Substitutions in a minibinder against a Dyadobacter DUF695 domain-containing protein

Target, a DUF695 domain-containing protein from Dyadobacter: MNEPFYEFTILDEAHRFDFVSVGKENIPKRIVYFTTRDPFVVTLTLGNPLENGDLDVHSIDDNGDRNKILATVMQSIRIFLNFNPQTVVAFYGSSPSRTRLYKMVISRELNQLSDRYVIHGGNQDGVEIFSPKGEYDFFMISRKNI

Starting binder: MNRKERLLEEIEEEVDEAEEVGDEKAERMFSNLKSKVEGSDDDSDETIRFFEPILSVMVEFKEFRNR

Structure prediction before any mutation:
């Protein structure tokens, strides 16, 4: 990963990553890998932790660091898949702009990622191997050759 | 019922639910997946294991979008 990213605290056997977005104000952030009915699929959610332990995925924060935050998410995926090499990580933006930023980050790092990972993008027409030219609503990433 | 037949039944249930509630995007997405599974010449467990996570992700995404 060549993009700058935030350092994070790793919790819950790499299912939770806590970090702080630094800028105009310091904003706590959390990445959670939620289990699904499928034992080989988790969903990745990025949000702001609330006092009750829930995640706020809809707050608009303006530290001007969206690329750095998303690079932090991508670094957490690498660590999660090291601990869970048979699992598929699904993720999607809470907004079209976050989904577009995921696409941009993946596109930038694609050559480095493709050595170890298989990345798919999907929409209402189906799922395909990720392409920078594609139009996607959700993404899937997993370890290559596992 | 075999693993491929079970997968196709699950996808058809998602198609039927999408049609019933008028969710055209979900209907198209699951119908296209059904066609790909039906069109697969390879019924091996390895091939079916490729499609199962895709179905699971599509279900999670549909539920997220509908919240």
């Amino acid at each position: 990963m060549n993009e700058p990213f935030y350092e994070f605290t790793i919790l819950d056997e790499a299912h939770r990553f806590d970090f702080v977005s630094v800028g105009k104000e310091n904003i706590p952030k959390r990445i959670v890998y939620f289990t699904t009915r499928d034992p080989f699929v988790v969903t990745l959610t990025l949000g702001n932790p609330l006092e009750n332990g829930d995640l706020d995925v809809h707050s608009i924060d303006d530290n001007g660091d969206r690329n750095k935050i998303l690079a932090t998410v991508m670094q957490s995926i690498r660590i999660f898949l090291n601990f869970n090499p048979q699992t598929v990580v699904a993720f999607y933006g809470s907004s079209p702009s976050r989904t577009r930023l995921y696409k941009m980050v993946i596109s930038r790092e694609l050559n480095q990622l493709s050595d170890r990972y298989v990345i798919h993008g999907g929409n209402q027409d189906g799922v395909e191997i990720f392409s920078p030219k594609g139009e996607y609503d959700f993404f899937m990433i997993s370890r290559k050759n596992i | 019922m075999n693993r491929k037949e079970r997968l196709l039944e699950e996808i058809e249930e998602e198609v039927d639910e999408a049609e019933e509630v008028g969710d055209e995007k979900a209907e198209r997405m699951f119908s296209n997946l059904k066609s790909k599974v039906e069109g697969s010449d390879d019924d091996s467990d390895e091939t079916i294991r490729f499609f199962e996570p895709i179905l699971s992700v599509m279900v999670e995404f549909k539920e997220f979008r509908n919240r």

All structures and effects on binding described here were computed by prediction, and none was measured.

(1) The starting binder received arginine in place of Asn32 (helix 2), which grazed target Gln124 and Asp125, and isoleucine in place of Phe61 (helix 3), which lay against target Tyr92, Asp137 and Phe138. Predicted recognition of the target was far poorer, and the parent was kept. No reliable binding arrangement emerged. Loss of the aromatic ring may have mattered, but the substitutions were not tested separately.

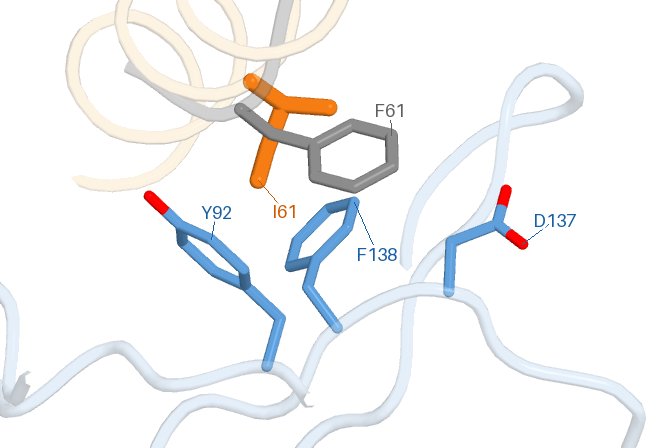
Isoleucine (orange) in place of Phe61 (gray), with target Tyr92, Asp137 and Phe138 (blue). Only one of the repeated predictions is pictured each time, with dashes for its possible hydrogen bonds; the discussion ignores those that don't recur across predictions.

(2) Lysine was put in place of Arg28 (helix 2), which contacted target Gln124 and formed a salt bridge with Asp125, and valine in place of Ile54 (helix 3), which touched target Val127 and Met140. The modelled complex seemed more tightly bound, and this mutant became the parent. Lys28 retained Gln124 without the salt bridge, while Val54 kept both hydrophobic partners. These contacts did not explain the gain.

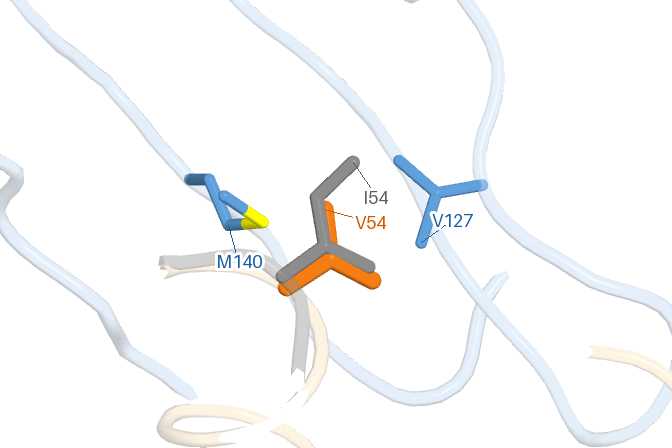
Valine in place of Ile54, with target Val127 and Met140.

(3) Isoleucine was introduced in place of both Phe50, which rested on target His120, and Val54, which met target Val127 and Met140, in helix 3. Predicted affinity was reduced, and the mutant was discarded. Ile54 kept its partners, but Ile50 had no stable contact. Binder Met58 lost target Phe138 and binder Phe64 lost target Ser94, suggesting that the pair disturbed the seating of the helix.

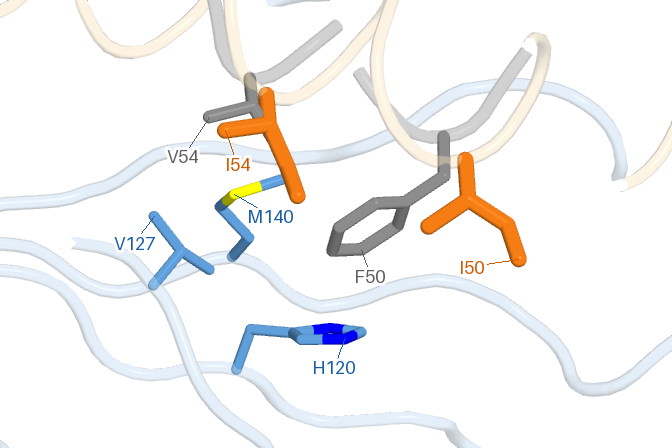
Isoleucine in place of Val54 and Phe50, with target His120, Val127 and Met140.

(4) This mutant carried tyrosine in place of Phe61, the ring against target Tyr92, Asp137 and Phe138. Recognition was predicted to be intact, and the parent was retained. Tyrosine touched the same residues, so the site apparently accommodated a hydroxyl without profiting from it.

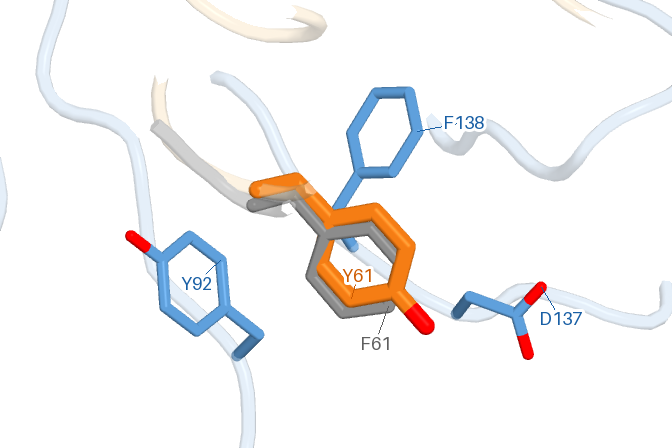
Tyrosine in place of Phe61, with target Tyr92, Asp137 and Phe138.

(5) Glutamine was tested in place of Glu52, a helix 3 residue at the fringe of target Asp38. The modelled complex seemed about as tightly bound, and the parent stood. Glutamine was equally peripheral, probably too remote for removal of the negative charge to matter.

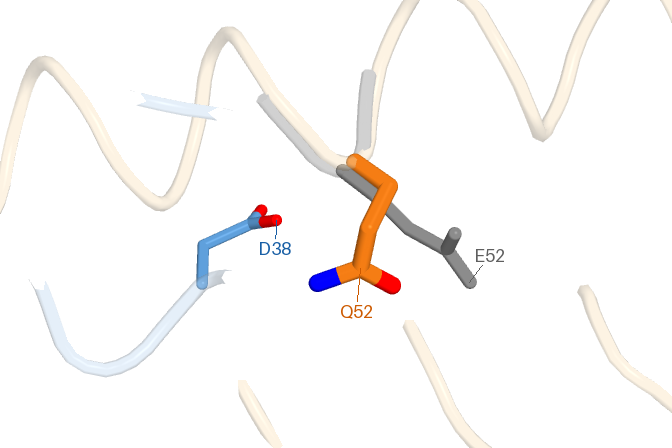
Glutamine in place of Glu52, with target Asp38.

(6) Serine was put in place of Ala18, which lay in helix 1 without a persistent target contact. Predicted affinity was essentially unchanged, and the substitution was not kept. Serine also stayed clear of the target, consistent with a position outside the interface.

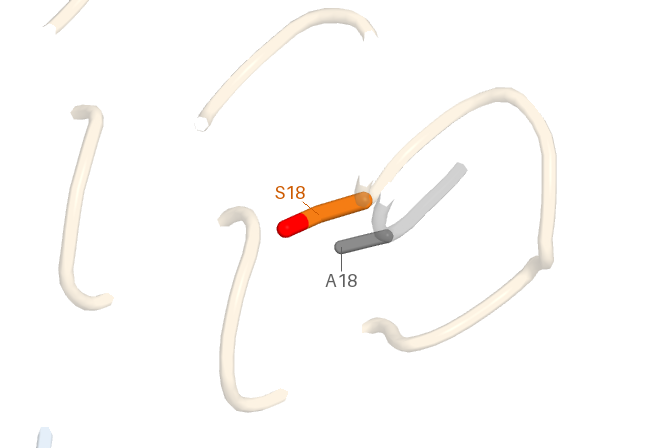
Serine in place of Ala18, with no target residue near enough to be shown.

(7) Glutamine was introduced in place of Phe50, the neighbor of target His120. Predicted recognition was intact, and the parent was kept. Gln50 made no lasting contact, and binder Met58 lost target Phe138. The ring's contact with His120 therefore appeared dispensable.

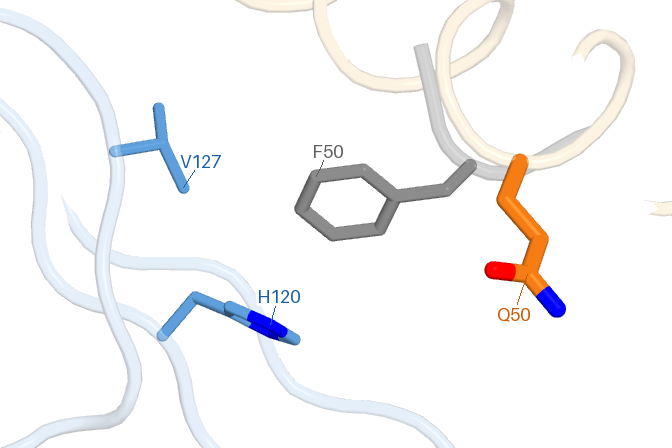
Glutamine in place of Phe50, with target His120 and Val127.

(8) This mutant had alanine in place of Asn32, which hydrogen-bonded to the backbone of target Gln124, and threonine in place of Ser56 (helix 3), which hydrogen-bonded to target Asp38 and touched Val41. The modelled complex seemed just as tightly bound, and neither substitution was retained. Both hydrogen bonds disappeared, although Thr56 still lay against Asp38 and Val41. Such bonds may have offered little over bonding to water.

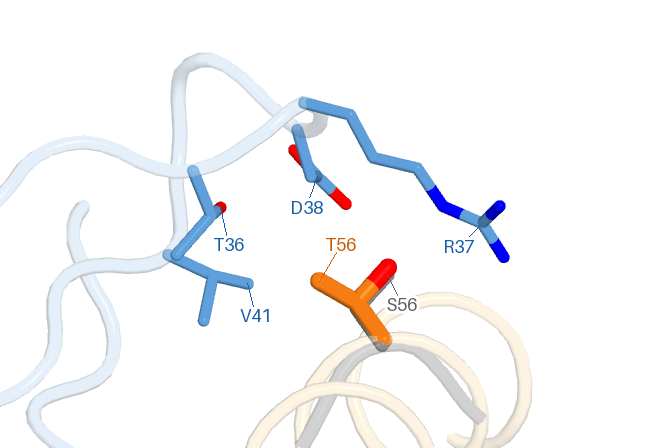
Threonine in place of Ser56, with target Thr36, Arg37, Asp38 and Val41.

(9) Lysine was tested in place of Phe50, again replacing the ring beside target His120. Computed affinity was about the same, and the parent remained. Like glutamine, lysine found no regular partner, suggesting that a flexible polar side chain could simply face solvent here.

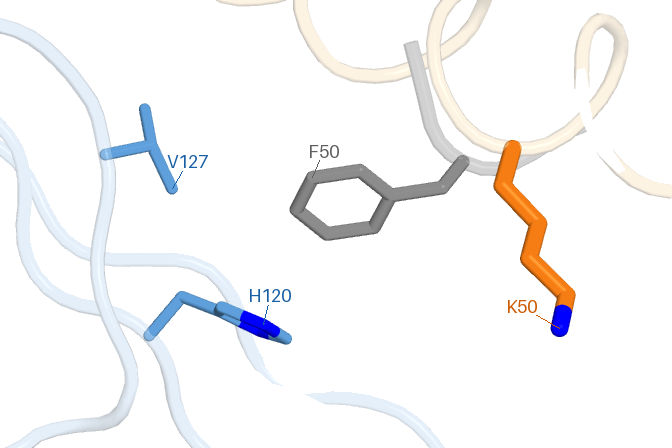
Lysine in place of Phe50, with target His120 and Val127.

(10) Serine was put in place of Lys28, which touched target Gln124, and threonine in place of Glu60 (helix 3), which spanned target Thr36 and Thr43. Predicted recognition was poorer, and the mutant was dropped. Ser28 gained a hydrogen bond to Gln124, whereas Thr60 reached only Thr43. Threonine's shorter reach and weaker helix preference were plausible causes, though the serine could have contributed.

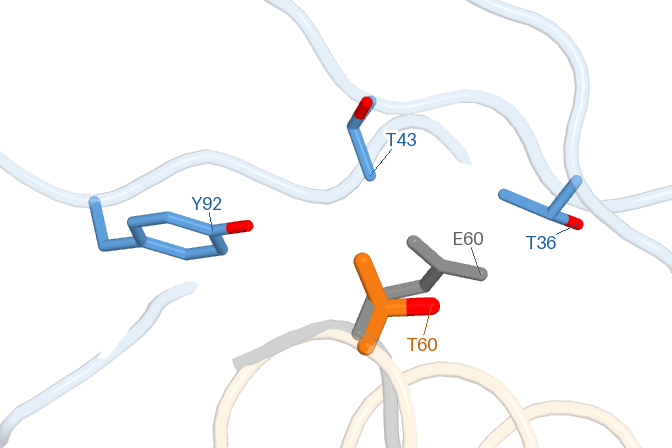
Threonine in place of Glu60, with target Thr36, Thr43 and Tyr92.

(11) This mutant combined lysine in place of Glu52, which skirted target Asp38, with tryptophan in place of Glu60, which met target Thr36 and Thr43. The modelled complex seemed far more loosely bound, and the parent was kept. Lys52 remained marginal. Trp60 left Thr36 and lay against target Thr43, Ala90, Phe91 and Tyr92, while binder Lys28, Met58 and Phe61 lost target Gln124, Phe138 and Tyr92, respectively. The bulky indole may have displaced existing packing, although its effect was not isolated.

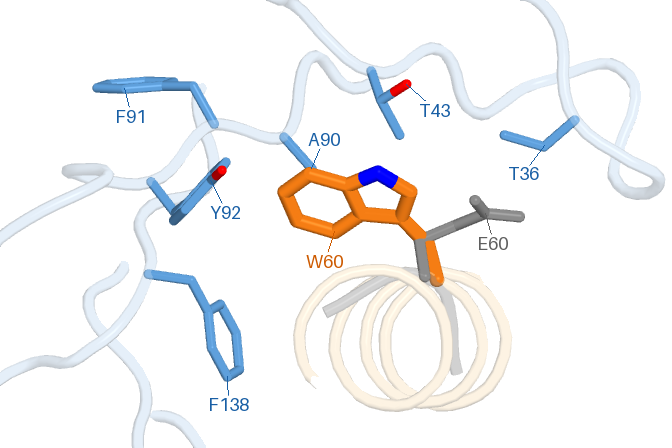
Tryptophan in place of Glu60, with target Thr36, Thr43, Ala90, Phe91, Tyr92 and Phe138.

(12) Tyrosine was introduced in place of both Lys25 (helix 2), which only brushed target Gln124, and Phe61, which contacted target Tyr92, Asp137 and Phe138. Predicted affinity improved, and this mutant became the parent. Tyr25 packed against target Gln124 and Asp137, hydrogen-bonding to the backbone of the former and to the latter. Binder Met29 gained target Phe138 and a backbone hydrogen bond with Gln124, and binder Phe50 reached target Val127. Because Tyr61 kept the old contacts and had been neutral alone, the gain probably came from Tyr25 bridging two parts of the target.

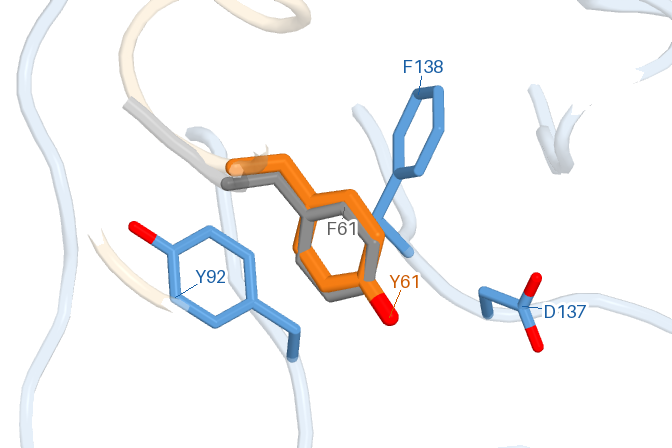
Tyrosine in place of Phe61, with target Tyr92, Asp137 and Phe138.

(13) Leucine was put in place of Phe50, then touching target His120 and Val127, and isoleucine in place of Val54, against target Val127 and Met140. Predicted recognition was intact, and the parent stood. Leu50 had no consistent contact, Ile54 kept its partners, and binder Met58 lost target Phe138, while binder Tyr25 gained target Asn123. Set beside mutant 3, this suggested that the effect of Ile54 depended on its surroundings.

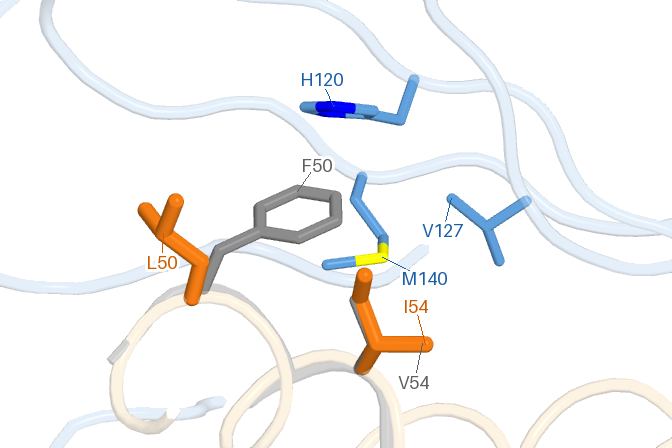
Isoleucine in place of Val54 and leucine in place of Phe50, with target His120, Val127 and Met140.

(14) This mutant carried isoleucine in place of Pro53, which sat on target Val88 from within helix 3. The modelled complex seemed more tightly bound, and the mutant became the parent. Ile53 covered target Val41 as well as Val88. Binder Arg49 formed a salt bridge with target Asp38, while binder Ser56 lost its hydrogen bond there and Met29 its backbone bond to target Gln124. Broader hydrophobic packing probably helped, as may the restoration of a backbone amide to the helix.

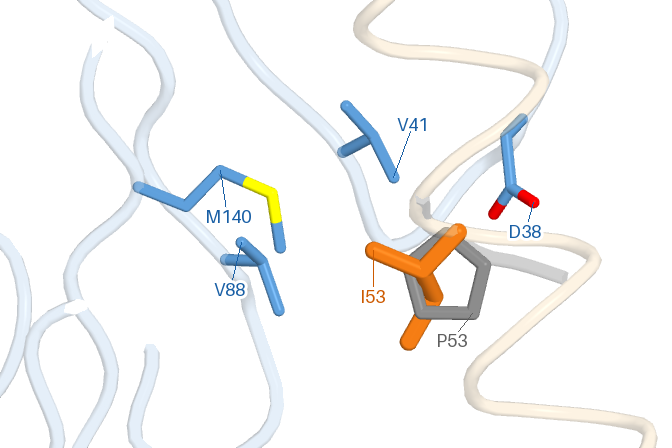
Isoleucine in place of Pro53, with target Asp38, Val41, Val88 and Met140.

(15) Asparagine was tested in place of Lys28, which in this parent touched target Gln124 and formed a salt bridge with Asp125. Predicted affinity was unchanged, and lysine was retained. Asn28 hydrogen-bonded to Gln124, and binder Met29 regained its backbone bond to that residue. These bonds may have offset the lost salt bridge, or the charge may have mattered little.

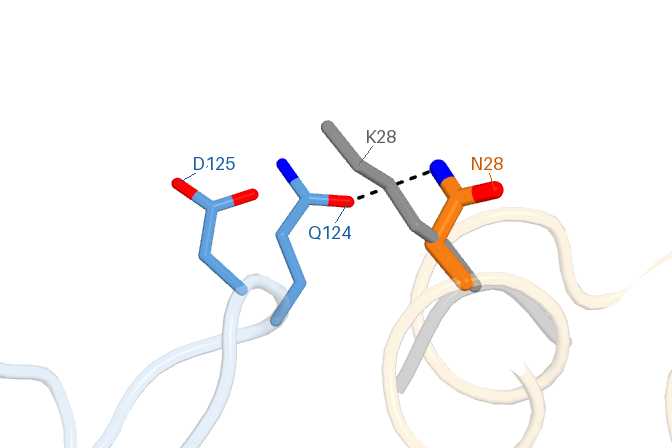
Asparagine in place of Lys28, with target Gln124 and Asp125.

(16) Valine was put in place of Met58 (helix 3), which lay across target Gly126 and Phe138. Predicted recognition was poorer, and the parent was kept. Val58 reached only Phe138, while binder Tyr25 lost its packing against target Asp137 and binder Met29 lost Phe138. The short, branched side chain probably filled this space less well and unsettled the adjacent helix 2 contacts.

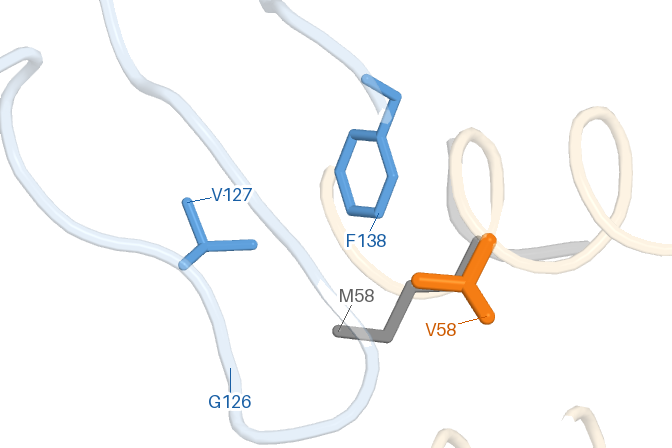
Valine in place of Met58, with target Gly126, Val127 and Phe138.

(17) Lysine was introduced in place of Tyr61, which rested against target Tyr92, Asp137 and Phe138. The modelled complex seemed more loosely bound, and the mutant was discarded. Lysine touched the same residues but formed no salt bridge with Asp137. Binder Tyr25 lost its hydrogen bond to the target Gln124 backbone, and binder Met29 lost Phe138. A flexible charged chain was likely a poor replacement for a flat ring among aromatic neighbors.

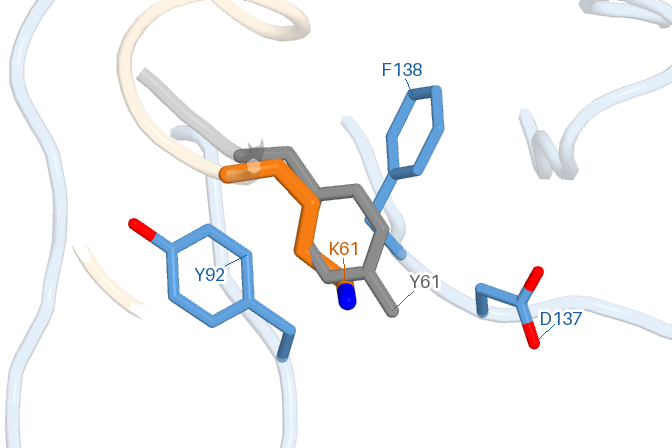
Lysine in place of Tyr61, with target Tyr92, Asp137 and Phe138.

(18) Helix 3 received lysine in place of Arg49, the salt-bridge partner of target Asp38, and tyrosine in place of Phe64, which touched target Tyr92 and Ser94. Predicted affinity was about the same, and the parent was retained. Lys49 lay against target Phe40 instead, and binder Ser56 again hydrogen-bonded to Asp38. Tyr64 kept Tyr92 but exchanged Ser94 for a hydrogen bond to the target Gly93 backbone. Gains and losses apparently balanced.

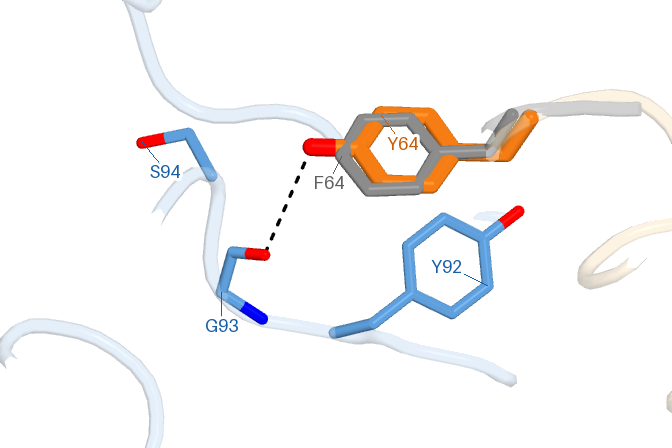
Tyrosine in place of Phe64, with target Tyr92, Gly93 and Ser94.

Mutant 14 was the best design overall, with a confidently modelled interface and far better predicted binding than the starting binder. It carried forward Lys28 and Val54 from mutant 2, Tyr25 and Tyr61 from mutant 12, and its own Ile53.

Final binder: MNRKERLLEEIEEEVDEAEEVGDEYAEKMFSNLKSKVEGSDDDSDETIRFFEIVLSVMVEYKEFRNR

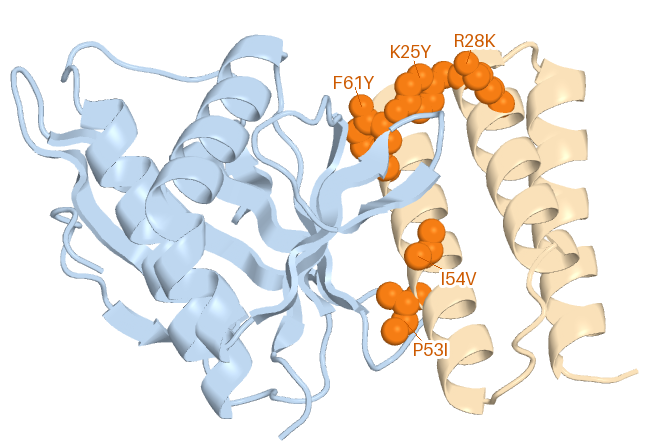
The final complex, with the target in pale blue, the binder in pale orange and side chains differing from the start as orange spheres.

The predictions favored a hydrophobic face on helix 3 laid across the target's strands. Binder Ile53 covered target Val41 and Val88, Val54 met Val127 and Met140, and Val57, which was never varied, lay on Ala90, Phe138 and Met140. Position 58 favored the long methionine over valine against target Gly126 and Phe138. Position 61 favored an aromatic ring, either phenylalanine or tyrosine, beside target Tyr92, Asp137 and Phe138, with another ring at 64 on Tyr92. On helix 2, the predictions favored tyrosine at 25, able both to pack and to hydrogen-bond between target Gln124 and Asp137, with Met29 alongside. Individual polar contacts from binder positions 28, 32, 49 and 56 appeared replaceable, and positions 18, 50 and 52 tolerated polar substitutions.

The predictions argued against proline at 53, valine at 58 and lysine at 61. They also favored keeping Glu60 across target Thr36 and Thr43 and avoiding isoleucine at 61, although that evidence came only from double mutants.